A tryptophan on one helix of a YbjN domain-containing protein from an Alphaproteobacteria bacterium is the landmark of the site studied here. Around it lie nonpolar side chains, several asparagines and two arginines. This protein is the target, and its partner is a 68-residue minibinder.

Target sequence: MSLRSTLAALAMVLAPTLASAQITAPTSGDVDPQQIVNILQSMGKGGELKFDKDGDPEVNGKTENINFVIFFYNCQKQQQPIRCRSYQFWASFHNLSSPPTLEKINQWNETKRLAQASTDGDGRYRIKMNVNPRGADIDVNFRAYMEWWNLSVREYKQHIGFSN

Starting binder sequence: MTVKQLDEDTFEIEINGKTYIITILSVKDGKVIFSGVQGLPIEPTDEAKELLEELEKAYLAYMKAKKS

Co-folded model of the target and the binder:
Amino acid sequence: MSLRSTLAALAMVLAPTLASAQITAPTSGDVDPQQIVNILQSMGKGGELKFDKDGDPEVNGKTENINFVIFFYNCQKQQQPIRCRSYQFWASFHNLSSPPTLEKINQWNETKRLAQASTDGDGRYRIKMNVNPRGADIDVNFRAYMEWWNLSVREYKQHIGFSN
Amino acid sequence: MTVKQLDEDTFEIEINGKTYIITILSVKDGKVIFSGVQGLPIEPTDEAKELLEELEKAYLAYMKAKKS
Repeated sequence: MSLRSTLAALAMVLAPTLASAQITAPTSGDVDPQQIVNILQSMGKGGELKFDKDGDPEVNGKTENINFVIFFYNCQKQQQPIRCRSYQFWASFHNLSSPPTLEKINQWNETKRLAQASTDGDGRYRIKMNVNPRGADIDVNFRAYMEWWNLSVREYKQHIGFSN
Repeated sequence: MTVKQLDEDTFEIEINGKTYIITILSVKDGKVIFSGVQGLPIEPTDEAKELLEELEKAYLAYMKAKKS
């Protein structure tokens, strides 16, 4: 008799407030742009979140004395916090005293495996690094990519002869 | 070393007991650009750069063997 009474009492104690379990876990691999801002700020690399007219997030940062932008893609804009499936580091250089040739730009792409170089013949020389987290721990993964971005910006400045 | 395709552009590669998940952005003249490397070393040392070359080689060898 006592064992059944004990089990009933335990059941009553354990079930009263399922409403307190209101947490919605983020989708694995998706990224919150505000989390990226917080990481950049912790690394001393800037971190300013902006939204364009369509509500697409962008994060501004600075490394190697160069301003850069992180663009976010495939964002679930109606979710709070906003979640995006991938992101891209982006920087652009102009006003080079000795502009590199297209062959010089292609040489970058032939030897580098993370960041890509491009130009449209418009006097601007761009470097981009795409990131698809695919279920990675965002804090760990972004910090690693940020260090590789630092290196890529430094090396690209040397590659294209940017001296400012 | 083992390679397993997870998606059209996503592959799992095991090297020396460590597992990496890579996503391929493009391949041009035998050179691979990654858009994702889970397990990317935080420090971009020469050894970390060699790892990217090993991942590239493993991917290219897998795709060559899979050619139909």

Every effect described here rests on a computed assessment of a predicted interface, so neither structures nor outcomes are measurements. Each mutant is made from the current lead, initially the starting binder, and is compared with it. All edits are in the binder.

## Mutant 1

Problem: What happens when L25D and S35L, on the third and fourth strands, join L52I in the helix?

Solution: Predicted binding is much weaker. Leu25 rests against target Asn130, whereas Asp25 finds no lasting partner. Leu35 keeps the backbone hydrogen bond to target Asn132 but also leaves Asn130. Ile52 stays on target Trp148 while trading Leu114 for Arg113. The lost packing may outweigh a new hydrogen bond from the binder's Val37 backbone to target Asn141.

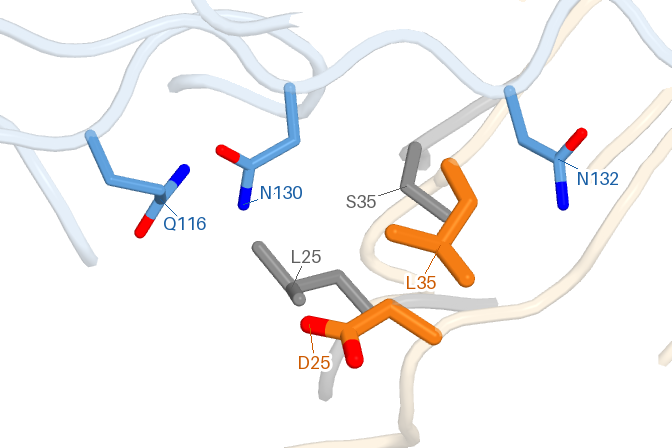
S35L and L25D are shown with old side chains in gray, new ones in orange, and target Gln116, Asn130 and Asn132 in blue. In every panel, a dashed line is a polar contact in that particular model; only those that persist from model to model count as bonds in the text.

## Mutant 2

Problem: How does the binder fare with F34R on the fourth strand and A48G in the helix?

Solution: It ranks far worse. Phe34 pairs its backbone with target Arg113 and lies against Arg113 and Leu114, while Ala48 touches target Trp148. The mutant cannot be placed reliably. Plausibly, Arg34 brings like charges together, and glycine both removes a contact and loosens the helix.

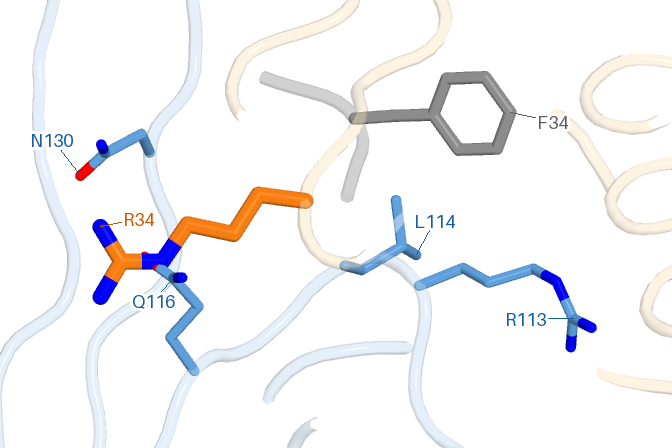
F34R is overlaid on the earlier pose beside target Arg113, Leu114, Gln116 and Asn130.

## Mutant 3

Problem: What follows from V32W and F34Q on the fourth strand, plus P44W in the loop before the helix?

Solution: Predicted affinity decreases sharply, and no dependable pose emerges. In the current lead, Val32 only grazes target Lys112 and Arg113, Phe34 covers Arg113 and Leu114, and Pro44 fits against target Trp148 and Leu151. Two bulky tryptophans may be hard to accommodate, and glutamine lacks the nonpolar ring of phenylalanine.

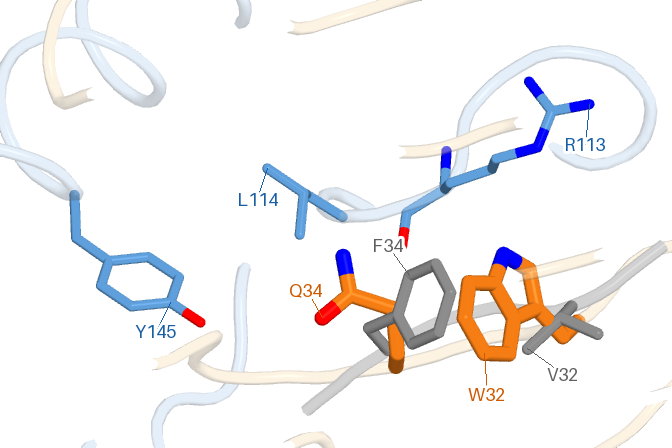
F34Q and V32W are overlaid on the earlier pose near target Arg113, Leu114 and Tyr145.

## Mutant 4

Problem: Where does a mutant rank with P44N in the loop and K49M and L52I in the helix?

Solution: It ranks far worse, with its position on the target uncertain. All three original residues touch target Trp148, and Lys49 also forms a salt bridge with target Glu155. Methionine cannot keep that charge pair, and the edits together probably disturb the fit around the tryptophan.

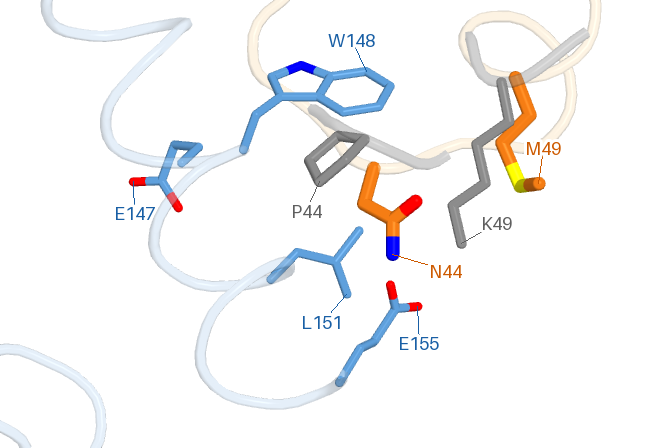
P44N and K49M are overlaid on the earlier pose with target Glu147, Trp148, Leu151 and Glu155.

## Mutant 5

Problem: What does F34Q do when paired with the helix charge reversal E53K?

Solution: The pair is predicted to impair binding severely, leaving no trustworthy pose. Phe34 and Glu53 both lean on target Arg113. Losing an aromatic neighbor and gaining a positive one could each disfavor that arginine, but their effects cannot be separated here.

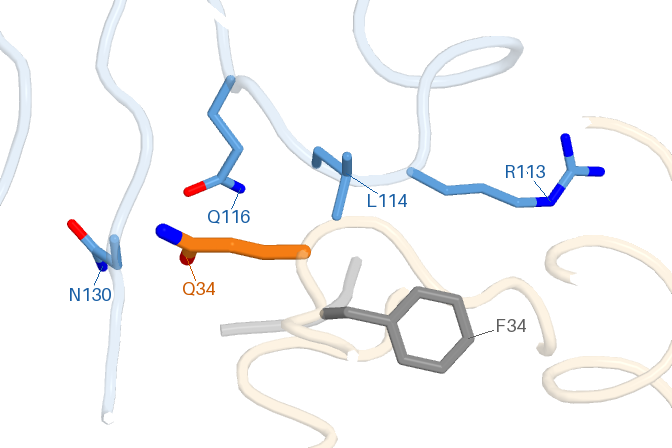
F34Q is overlaid on the earlier pose near target Arg113, Leu114, Gln116 and Asn130.

## Mutant 6

Problem: V37I enlarges a fourth-strand side chain, and I42A trims one in the following loop. What is the result?

Solution: Predicted binding is much stronger, and this mutant becomes the current lead. Ile37 keeps the backbone hydrogen bond to target Tyr145 and adds one to Asn141. Where Ile42 sits against target Ala144, Ala42 only brushes Ala144 and Glu147. Redistributing bulk may let the strand and loop settle more comfortably, though neither edit is tested alone.

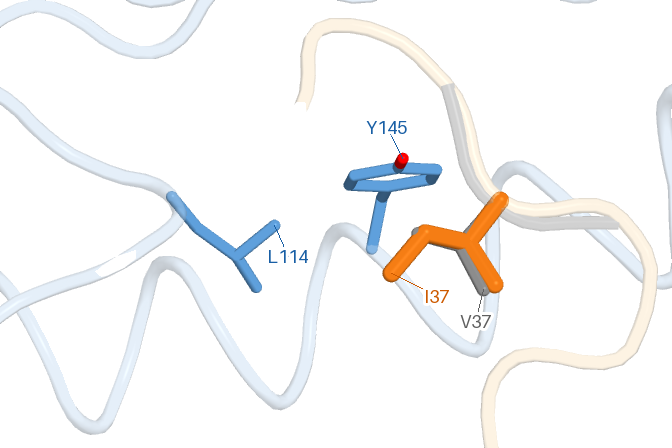
V37I is shown by target Leu114 and Tyr145, with the old binder overlaid on the new pose.

## Mutant 7

Problem: How do I33V on the fourth strand and L52R and E56H in the helix affect the current lead?

Solution: Predicted binding is greatly reduced, and the binder docks differently. Ile33 contacts target Arg113 and Gln116, but Val33 meets target Asn67. The packing of Leu52 on target Leu114 and Trp148 disappears, as does the salt bridge from Glu56 to Arg113, and neither replacement holds a steady contact. A charge at position 52 probably suits that nonpolar patch poorly.

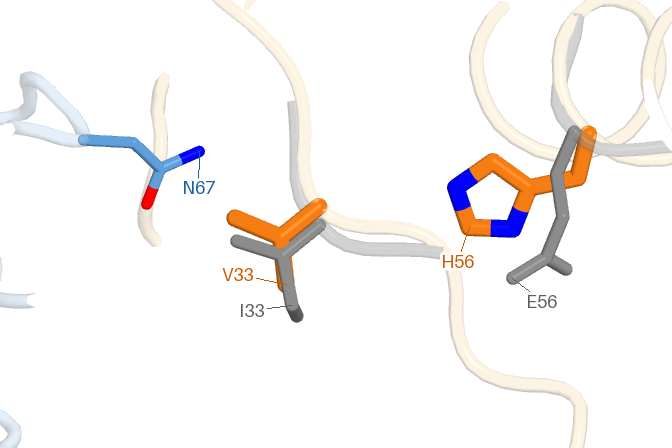
I33V and E56H are shown with target Asn67, with the old binder overlaid on the new pose.

## Mutant 8

Problem: What comes of combining F34I on the fourth strand with L40N in the loop?

Solution: Predicted affinity decreases steeply, and no reliable complex is modelled. Leu40 nestles among target Ala144, Tyr145 and Trp148, where a polar amide is likely a poor substitute. Ile34 stays nonpolar but may not reproduce the fit of Phe34 against target Arg113.

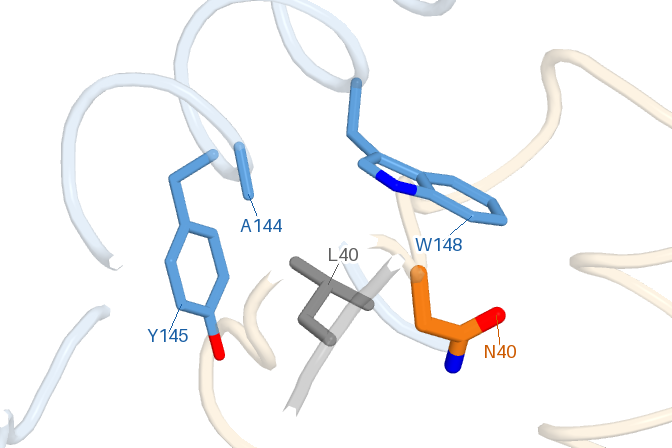
L40N is overlaid on the earlier pose among target Ala144, Tyr145 and Trp148.

## Mutant 9

Problem: F34Y and I37S put hydroxyl groups on the fourth strand, while E53W enlarges a helix residue. How does this compare?

Solution: It ranks far worse and has no well-defined placement. Phe34 and Glu53 contact target Arg113, so larger rings might crowd it. Ile37 hydrogen-bonds to target Asn141 and Tyr145 through its backbone. Serine could do the same in principle, but it favors a strand less and offers little nonpolar surface.

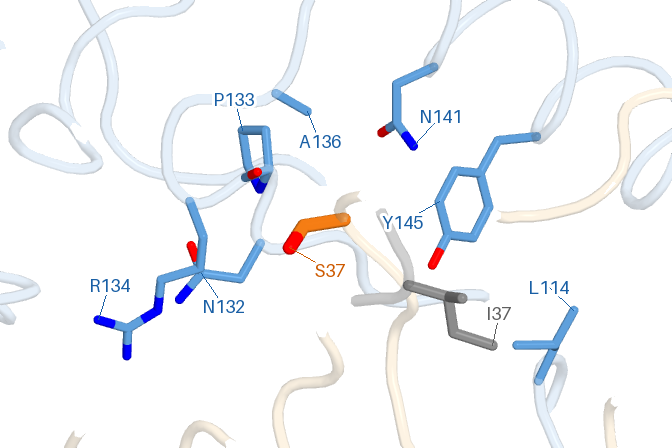
I37S is overlaid on the earlier pose near target Leu114, Asn132, Asn141 and Tyr145.

## Mutant 10

Problem: What is the effect of the strand edits L25V and I33N together with E56R in the helix?

Solution: Predicted binding is far weaker, with the pose unresolved. Leu25 normally touches target Asn130, and Ile33 touches target Arg113 and Gln116. Both supports change just as the salt bridge from Glu56 to Arg113 gives way to a possible repulsion between arginines.

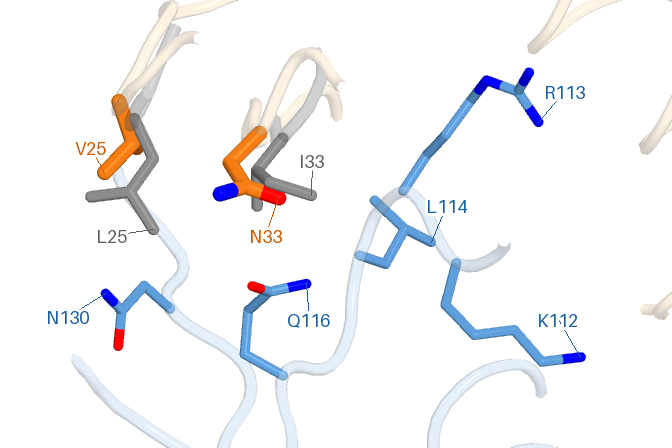
I33N and L25V are overlaid on the earlier pose by target Arg113, Gln116 and Asn130.

## Mutant 11

Problem: How does the binder respond to T10Q, T23D and K31E, on its second, third and fourth strands?

Solution: Predicted binding is reduced. Both threonines only skim target Arg134, whereas Gln10 rests against it and Asp23 forms a salt bridge with it. Lys31 touches target Glu110 near the like-charged Arg113, and Glu31 instead pairs with that arginine. However, binder Asp9 loses its bridge to Arg134 and binder Glu53 leaves Arg113, so the new partners may simply displace existing ones.

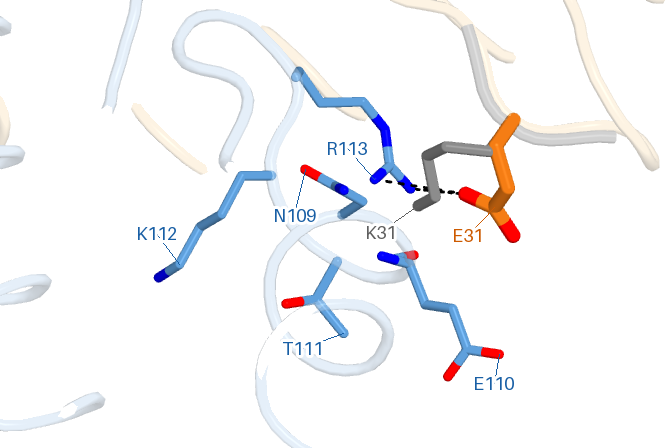
K31E is shown with target Asn109, Glu110, Thr111, Lys112 and Arg113.

## Mutant 12

Problem: What happens when L40F in the loop and A48L in the helix add nonpolar bulk?

Solution: The edits are predicted to impair binding greatly, and no convincing pose remains. Leu40 and Ala48 both already touch target Trp148, with Leu40 also reaching Ala144 and Tyr145. The space around the tryptophan may be too tight for the larger pair.

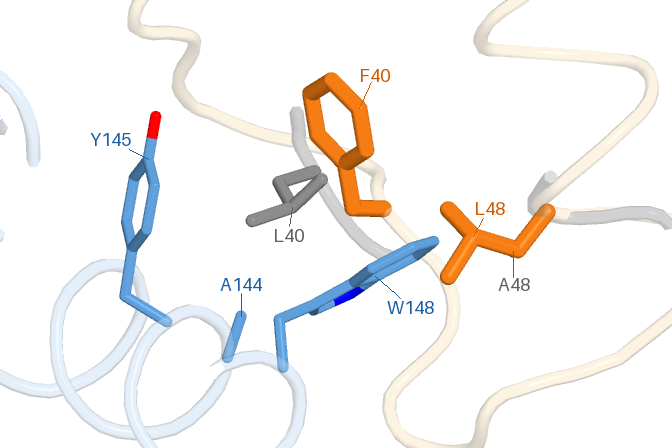
L40F and A48L are overlaid on the earlier pose beside target Ala144, Tyr145 and Trp148.

## Mutant 13

Problem: Where do the loop edits A42D and P44L, with L52K in the helix, leave the design?

Solution: It ranks far worse and adopts another pose. Pro44 and Leu52 originally flank target Trp148, with Ala42 at the edge of the site. Now Asp42 bonds to target Arg124 and Arg126, Leu44 meets target His94, and Lys52 hydrogen-bonds to target Asn95. These contacts apparently cannot replace the original nonpolar fit.

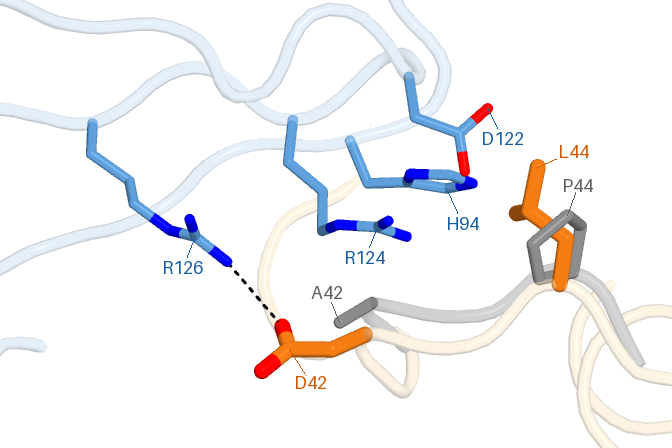
P44L and A42D are shown near target His94, Arg124 and Arg126, with the old binder overlaid on the new pose.

## Mutant 14

Problem: A42I restores the starting loop residue, and A48S adds a hydroxyl in the helix. What results?

Solution: Predicted affinity decreases markedly. Ile42 regains its contact with target Ala144, and Ser48 touches target Trp148 as alanine does. Elsewhere, binder Gln38 loses a hydrogen bond to the backbone of target Arg134, and binder Asp29 approaches the like-charged target Glu110. A subtle shift may be responsible, since contacts at the edited positions hardly explain so large a drop.

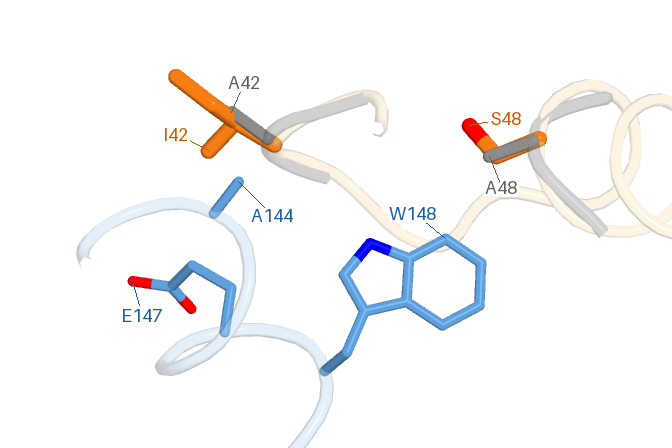
A42I and A48S are shown with target Ala144, Glu147 and Trp148.

## Mutant 15

Problem: How do D9E in an early loop and L52W in the helix change the prediction?

Solution: Predicted binding is much weaker, and the binder has no secure placement. Asp9 forms a salt bridge with target Arg134, and glutamate at least retains the necessary charge. Trp52 is the likelier difficulty, since it must fit where leucine meets target Leu114 and Trp148, but the edits are not tested separately.

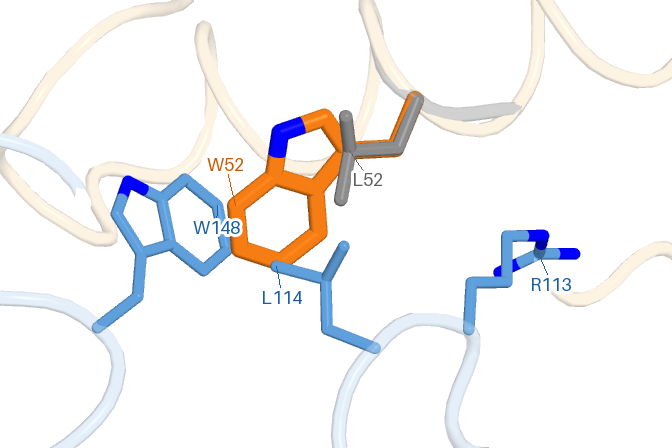
L52W is overlaid on the earlier pose near target Arg113, Leu114 and Trp148.

## Mutant 16

Problem: What follows from I13V on the second strand, D29N in a loop and I33Q on the fourth strand?

Solution: Predicted binding is improved, making this the current lead. Positions 13 and 29 have no lasting target contact before or after. Gln33 stays against target Gln116 and exchanges packing on Arg113 for a hydrogen bond to the Lys112 backbone, which its long polar side chain can reach. Binder Ser35 gains hydrogen bonds to target Asn132, binder Leu25 moves onto Gln116, and both leave target Asn130. The added hydrogen bonds may explain the gain, although credit belongs to the three edits together.

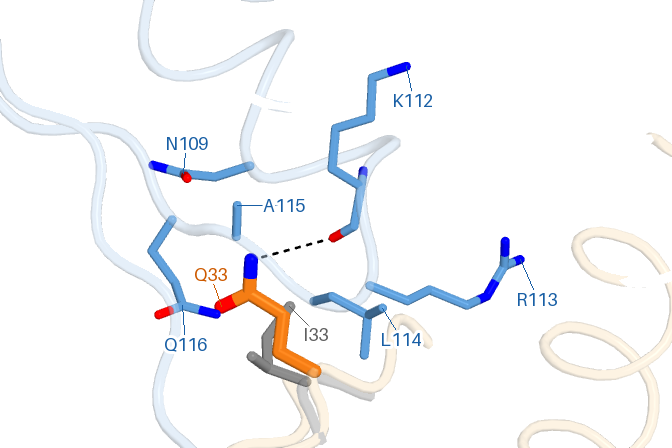
I33Q is shown with target Asn109, Lys112, Arg113 and Gln116.

## Mutant 17

Problem: How does a mutant with T23R on the third strand and E53P in the helix rank?

Solution: It ranks far worse, without a reliable pose. Thr23 lightly touches target Asn132 and Arg134, so an arginine there could meet repulsion. Proline removes the Glu53 side chain that lies along target Arg113 and, lacking a backbone amide hydrogen, may also distort the helix.

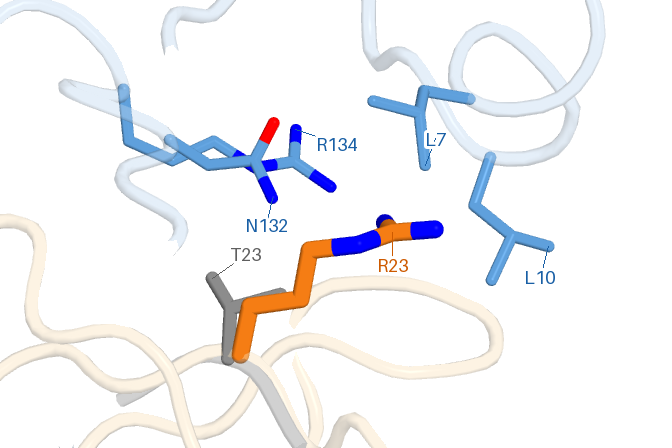
T23R is overlaid on the earlier pose with target Leu7, Leu10, Asn132 and Arg134.

## Mutant 18

Problem: What do G36A on the fourth strand and L52D in the helix do together?

Solution: Predicted binding is greatly reduced, and the binder relocates. Gly36 originally skirts target Asn130, Asn132 and Tyr145, while Leu52 covers target Leu114 and Trp148. Ala36 instead pairs its backbone with target Ser92, and Asp52 engages target His94 and Arg124. The original site may lack room for the methyl group, disfavor the charge, or both.

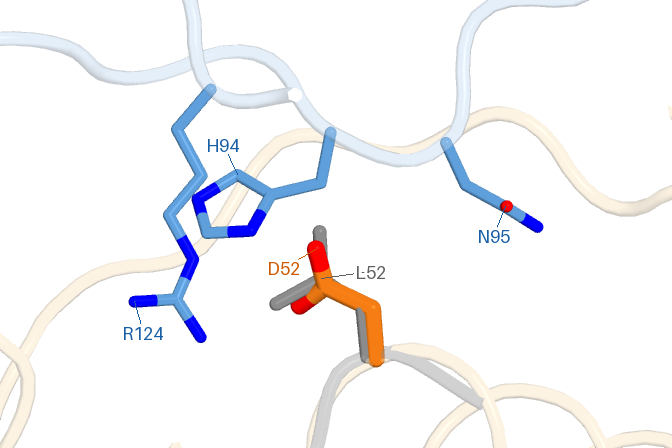
L52D is shown by target His94, Asn95 and Arg124, with the old binder overlaid on the new pose.

## What the predictions favor

The best design overall is mutant 16, which carries I13V, D29N, I33Q, V37I and I42A. It ranks far better than the start, and its interface is predicted with confidence.

Final binder sequence: MTVKQLDEDTFEVEINGKTYIITILSVKNGKVQFSGIQGLPAEPTDEAKELLEELEKAYLAYMKAKKS

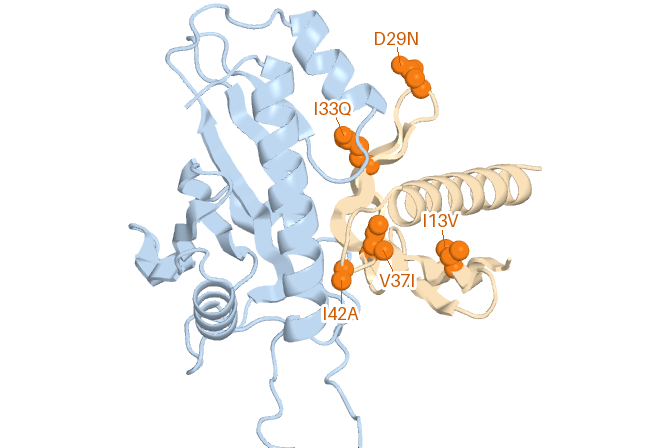
The final complex has the target in pale blue, the binder in pale orange, and side chains that differ from the start as orange spheres.

Because every mutant combines edits, preferences at single positions are inferences. Around target Trp148, the predictions favor a closely sized nonpolar cradle of binder Leu40, Pro44, Ala48 and Leu52, supported by Lys49 and a backbone hydrogen bond from Pro41.

On the binder's fourth strand, they favor backbone hydrogen bonds from Phe34, Ser35 and Ile37 to target Arg113, Asn132, Asn141 and Tyr145. The preferred combination has phenylalanine at 34, a long amide at 33, glycine at 36, and isoleucine at 37 alongside a small alanine at loop position 42.

Acidic binder residues attend the two target arginines, with Glu53 and Glu56 at Arg113, and Asp7 and Asp9 at Arg134, although extra salt bridges need not raise predicted affinity. The predictions argue against adding positive charge near these arginines, replacing Phe34, or putting charge, polarity or extra bulk into the cradle around Trp148.